Student: The target is heme-degrading monooxygenase HmoA, from Archaea.

Target sequence: MINVGLYYKVKPGHEKDFESTFGNVVKLLKSGDTGFIDGKLYREVDDPSEYMIYTEWKDLESFEKFIKMKEYHETVDYGKTILETTPRHKIFGSSA

Starting minibinder: SEIPEEVRRKAEELKSKAVRAIRRGDREETKRLLREFARFAKRRRGRSPEEGYLLFRLSIEILGELAENPNLKDLIKEFRSLLQ

The two are predicted to dock like this:
């Protein structure tokens, strides 16, 4: 199992659309044999435009397939419309 | 630039019709509306980043609804292919 934290800063006024998109992407990922296990959306306590999505995947290959999907690429392509900054992520392996 | 109101209205209408057809389990109407939405989205491709984001977000809503319907989730692959 691996965990991935994905970090986003959303332009003011786009928060609801960002949150809705996350919800529907989770539905899509859970419906297939994608290796996706779970995802949670967090908002920064002091900055309501900052988000972290914390995901859990069966393995690294599953996450790498996800970031090659057209839906992921289209989110990046339209990023200047809804995101203030370039998104980042960190990948965590099991310590055991 | 901003999204023309008629374009926004049509995009939202097609999405709403598709979601209702999916929720009713109407397979043939769902297929028709997926094709209609994809055709509309492709005609609007490249017009502006704002239209691109709207159509992407609405397509993700339709995909999410398909994912939650066990009898229609096989249409996810068809819809993704139509949107290419």
């Amino acid at each position: 199992m691996i965990n991935v934290g994905l970090y986003y800063k959303v332009k003011p006024g786009h928060e609801k659309d960002f949150e809705s998109t996350f919800g529907n992407v989770v539905k899509l990922l859970k419906s297939g044999d994608t290796g996706f296990i779970d995802g949670k959306l967090y908002r920064e306590v002091d900055d309501p435009s900052e988000y972290m999505i914390y995901t859990e995947w069966k393995d690294l290959e599953s996450f790498e397939k996800f970031i090659k999907m057209k839906e992921y690429h289209e989110t990046v392509d339209y990023g200047k419309t809804i995101l203030e900054t370039t998104p980042r992520h960190k990948i965590f392996g099991s310590s055991a | 630039s901003e999204i023309p109101e008629e374009v926004r209205r049509k995009a939202e209408e097609l999405k709403s019709k598709a979601v209702r057809a999916i929720r009713r389990g109407d397979r043939e109407e769902t297929k028709r509306l997926l094709r209609e939405f994809a055709r509309f989205a492709k005609r609007r491709r490249g017009r502006s980043p704002e239209e691109g984001y709207l159509l992407f977000r609405l397509s993700i809503e339709i995909l999410g609804e398909l994912a939650e319907n066990p009898n229609l989730k096989d249409l996810i692959k068809e819809f993704r292919s139509l949107l290419q």

Tutor: Every structure and change in binding here is a model's prediction, with nothing measured.

Student: What does the binder swap I60M do?

Tutor: It ranks better and becomes the working design. On the binder's third helix, I60 rests against the target's N24 and E71. Methionine keeps both and adds V25, perhaps because its longer, flexible chain reaches further. Binder F56 also gains target T21, while binder L63 loses target L28.

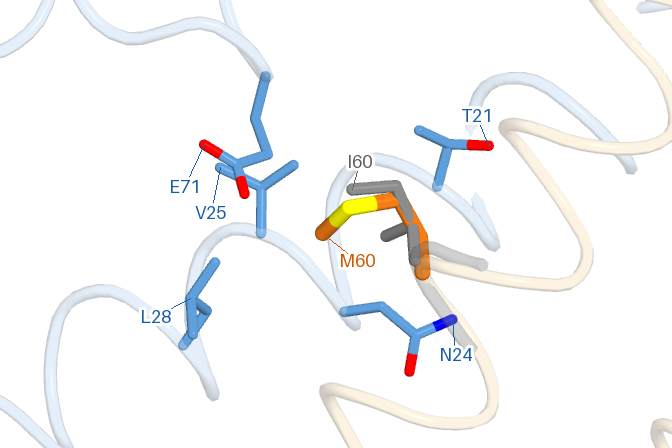
I60M near target T21, N24, V25, L28 and E71, with the old side chain gray, the new one orange and target residues blue. These views use one predicted model apiece and draw its polar contacts as dashes; the description keeps to bonds found in a majority of the models.

Student: And F56V/R57E/A67G/E68V?

Tutor: Computed binding goes down sharply, so the mutant is dropped. Binder F56 lay across the target's T21, E71, E74, T75 and Y78, while R57 and E68 formed salt bridges to target D17 and K27, and A67 touched that lysine. The mutant has no reliable placement. Losing the ring and both bridges could explain that, but no swap can be singled out.

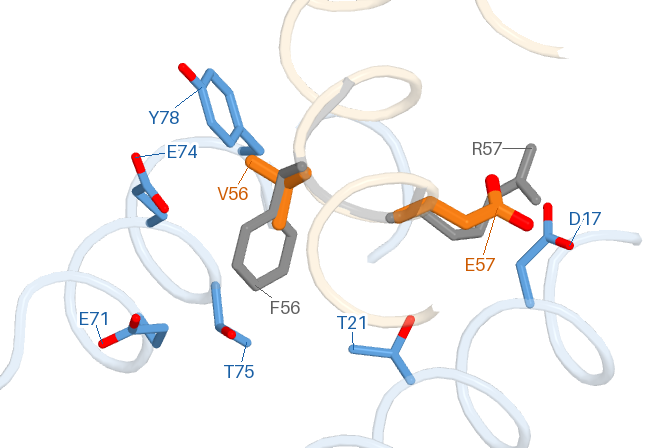
F56V/R57E laid onto the earlier pose, with target D17, T21, E71, E74, T75 and Y78.

Student: What about E61K?

Tutor: It ranks about the same, so E61 stays. Either side chain only grazes the target's N24, which may be why reversing the charge matters little.

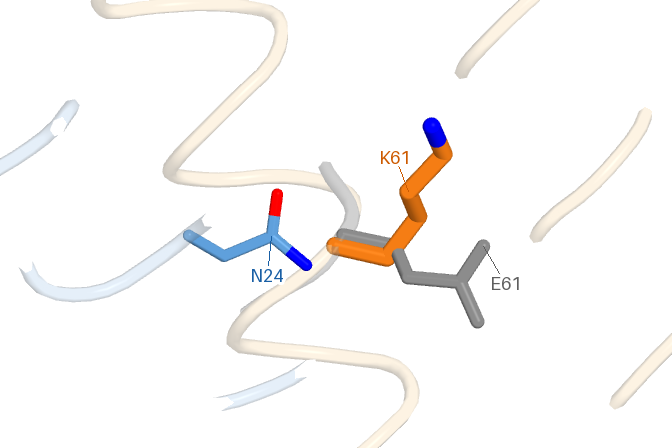
E61K beside target N24.

Student: What happens with Y53A?

Tutor: Computed binding holds roughly level, and the swap is not kept. The tyrosine, on the third helix, meets target D17, Y78 and I82, whereas alanine meets Y78 and T81. Binder L63 regains target L28, and binder R80 forms a salt bridge with target E74, possibly offsetting the missing ring.

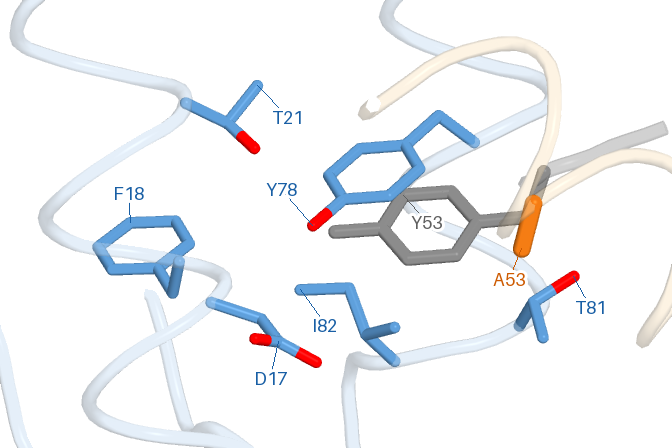
Y53A among target residues including D17, Y78, T81 and I82.

Student: How does R57Q fare?

Tutor: It is predicted to weaken binding, so arginine stays. Glutamine still touches the target's D17 but, being neutral, loses the salt bridge. That seems to be the cost in this working design.

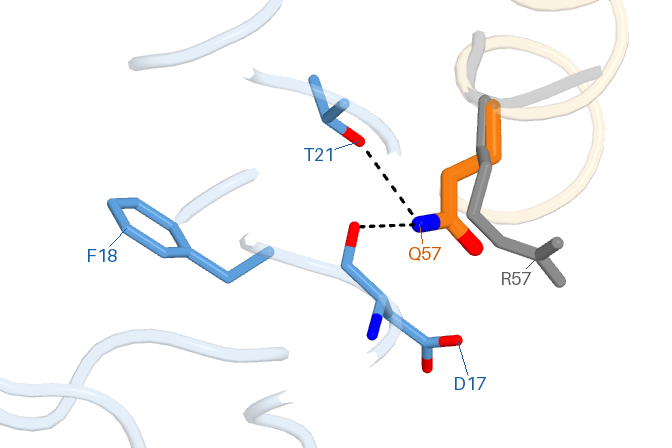
R57Q with target D17, F18 and T21.

Student: And F56Y?

Tutor: Expected affinity is about unchanged, and the working design stands. The ring keeps target T21, T75 and Y78 and adds a hydrogen bond to T75, but leaves E71 and E74. Binder L63 and A67 pick up target L28. The gains and losses may cancel.

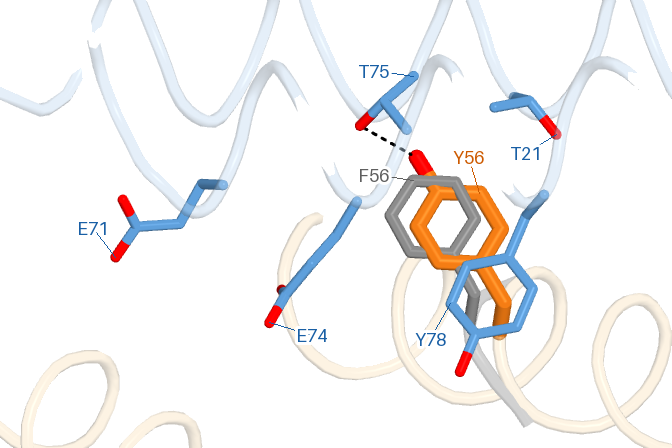
F56Y with target T21, E71, E74, T75 and Y78.

Student: What comes of Y53A/F56Y/E61A?

Tutor: This mutant ranks better, and all three swaps carry forward. A53 sits against target Y78 and T81. Y56 contacts target T21, E74 and Y78 and hydrogen-bonds to T75, while A61, like the glutamate, only brushes target N24. Elsewhere, binder M60 gains target T21, L63 regains target L28, and Q84 hydrogen-bonds to target K70. Neither Y53A nor F56Y helps alone, so the swaps may cooperate in seating the helix, though E61A's own effect is unknown.

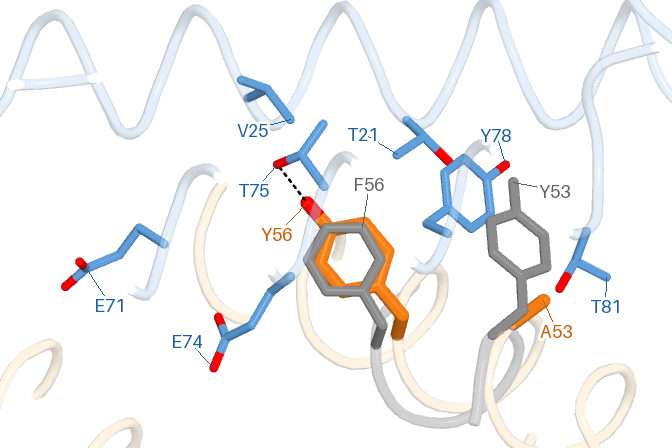
Y53A/F56Y among target residues including T21, E74, T75, Y78 and T81.

Student: What about P49T/Y56S/L63R/G64S?

Tutor: It is expected to reduce affinity greatly and is discarded. No trustworthy complex emerges. Serine removes the ring that lay against target T21, E74 and Y78, and arginine puts a charge where leucine met the target's nonpolar L28. Both are plausible causes, although binder P49 and G64, which scarcely touched the target, cannot be ruled out.

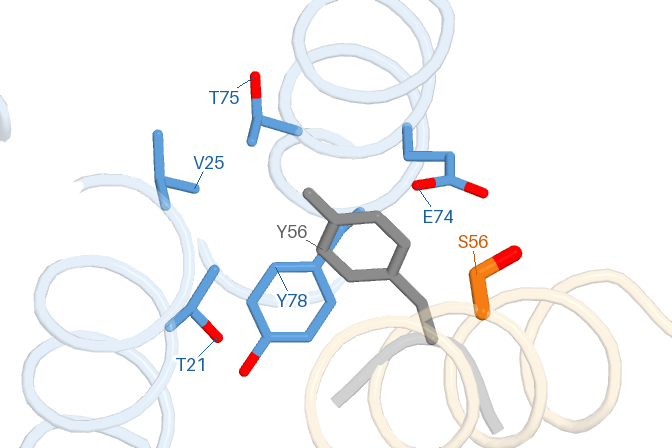
Y56S with target T21, V25, E74, T75 and Y78.

Student: What does R57A do?

Tutor: Computed binding hardly moves, and the swap is not adopted. Alanine gives up the salt bridge to target D17 and only skims T21 and Y78. That bridge appears dispensable in the present working design.

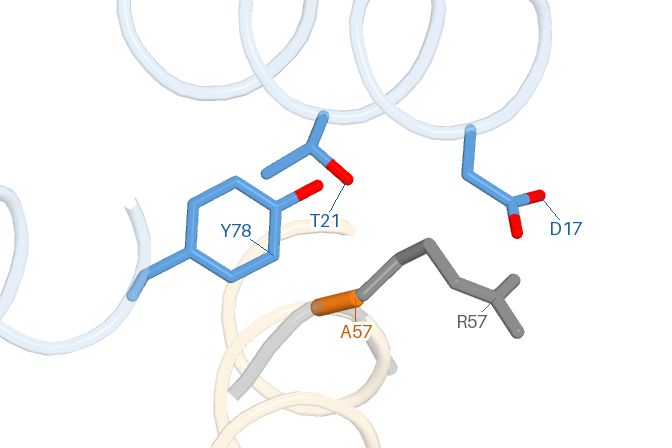
R57A with target D17, T21 and Y78.

Student: And P49S/A53Q/Y56W/A67N?

Tutor: The mutant ranks far worse and is set aside, with its position on the target uncertain. Binder A53 and Y56 both leaned on target Y78, so enlarging both may crowd that spot. However, binder A67, which touched target K27, and P49 change too, leaving the cause unresolved.

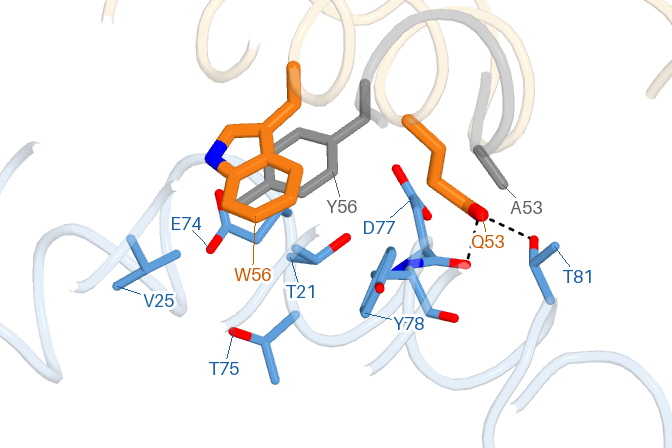
A53Q/Y56W among target residues including T21, T75, Y78 and T81.

Student: How about Y56L/M60E/A67N?

Tutor: These swaps are predicted to weaken binding severely, and none is kept. There is no dependable bound structure to inspect. M60 lay against target T21, V25 and L28, a largely nonpolar patch that probably suits glutamate poorly, and leucine cannot make Y56's hydrogen bond to target T75. A67N, beside target K27, may also contribute.

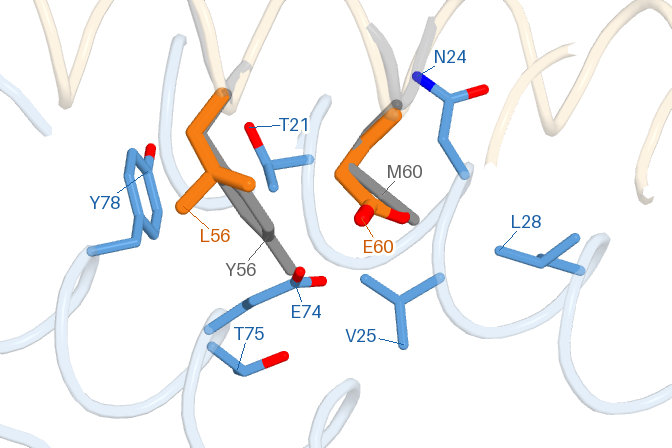
Y56L/M60E laid onto the earlier pose, with target residues including T21, V25, L28, T75 and Y78.

Student: What does R57Q do in the current working design?

Tutor: Here computed binding goes up, and the swap is kept. Glutamine loses the salt bridge but still touches target D17, and now also rests on Y78 and hydrogen-bonds to it. Binder Q84 loses its hydrogen bond to target K70. The same swap ranks worse without Y53A/F56Y/E61A, so context matters. Perhaps the smaller A53 gives glutamine access to the target's Y78.

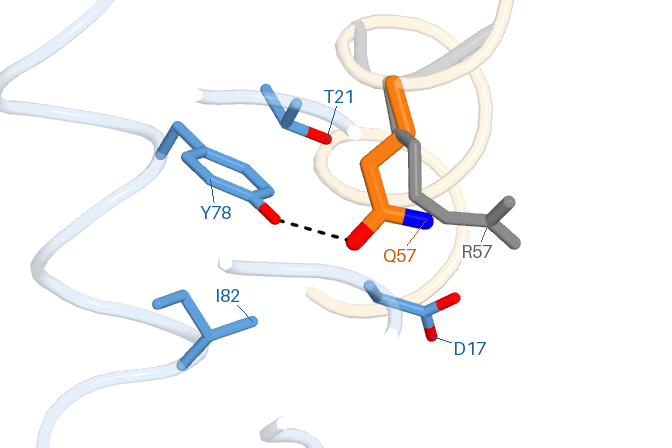
R57Q with target D17, T21, Y78 and I82.

Student: And L55F?

Tutor: It ranks about level, so leucine stays. Although on the third helix, neither residue makes lasting contact with the target. Binder Q84 slips off target K70 at no evident cost.

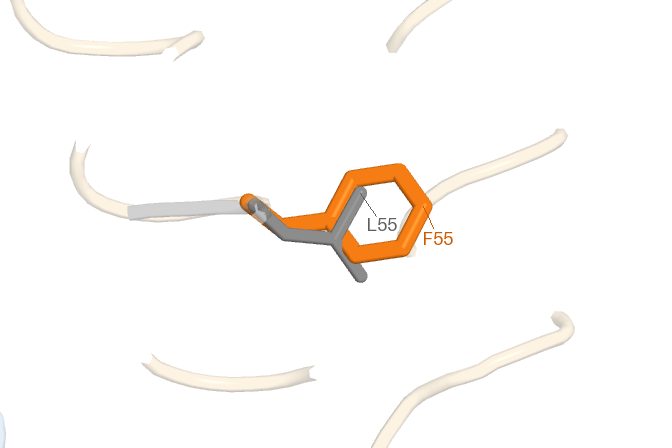
L55F, with no target residue close enough to draw.

Student: What about R39E?

Tutor: Predicted affinity is much the same, and R39 remains. This second-helix position has no stable target partner with either charge.

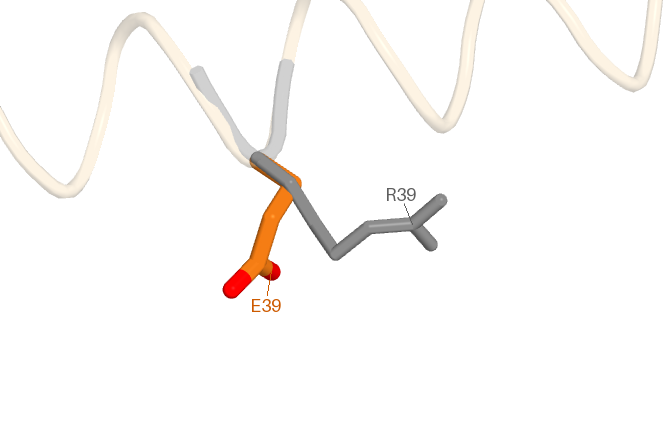
R39E, with no target residue within drawing range.

Student: How does E6D fare?

Tutor: Computed binding is essentially unchanged, so E6 stays. The swap shortens an acidic side chain on the first helix, off the interface before and after.

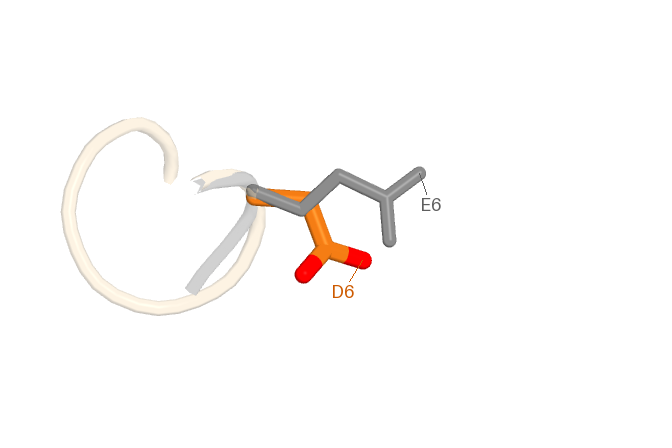
E6D, with no target residue near enough to show.

Student: And K17Q/R20E/E68I/Q84D?

Tutor: The combination is expected to enhance affinity and becomes the working design. I68 gives up glutamate's salt bridge but still lies against target K27, plausibly along the lysine's hydrocarbon stem. At the binder's tail, D84 turns a simple contact with target K70 into a salt bridge, though it sits near the like-charged target E74. The first-helix swaps, K17Q and R20E, make no persistent target contact. The credit cannot be divided among the four.

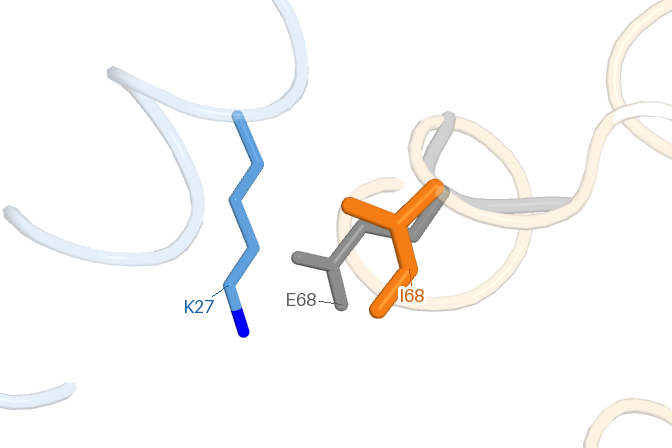
E68I beside target K27.

Student: What happens with G64N?

Tutor: It ranks far worse, so glycine stays. G64 only grazed target N24 and K27. With asparagine, the binder sits differently, and N64 hydrogen-bonds to target D33, including its backbone. The original arrangement probably leaves little room for a side chain here.

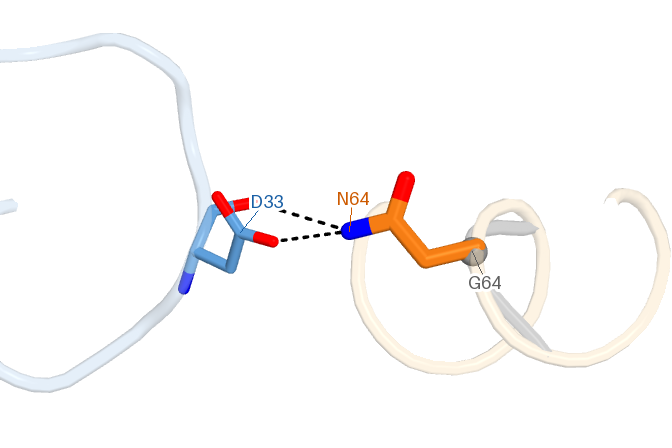
G64N with target D33, the old binder laid onto the new pose.

Student: Which design comes out best overall?

Tutor: The one carrying K17Q/R20E/Y53A/F56Y/R57Q/I60M/E61A/E68I/Q84D. It ranks far better than the start, and its interface is predicted with confidence.

Final sequence: SEIPEEVRRKAEELKSQAVEAIRRGDREETKRLLREFARFAKRRRGRSPEEGALLYQLSMAILGELAINPNLKDLIKEFRSLLD

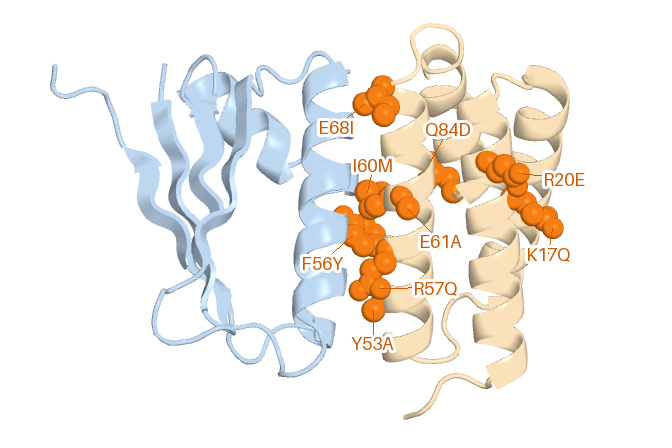
The whole final complex, target pale blue and binder pale orange, with side chains that differ from the start as orange spheres.

Student: So what does this target want from a binder?

Tutor: The predictions favor an interface carried by the binder's third helix. At its center are an aromatic ring at 56, here tyrosine against target T21, E74, T75 and Y78, and methionine at 60 against target T21, V25 and L28. Nonpolar binder residues L63 and I76 also cover L28, while A67 and I68 meet target K27. Glutamine at 57 hydrogen-bonds to target Y78, and is favored once the binder has A53, Y56 and A61. Charged partners complete the interface: binder R80 for target E71 and E74, and binder D84 for target K70.

The predictions argue for keeping glycine at 64 and avoiding asparagine there. They also caution against charges at 60 or 63, replacing A67, or straying from phenylalanine or tyrosine at 56, though that evidence comes only from mutants with several swaps. Single swaps away from the interface offer little.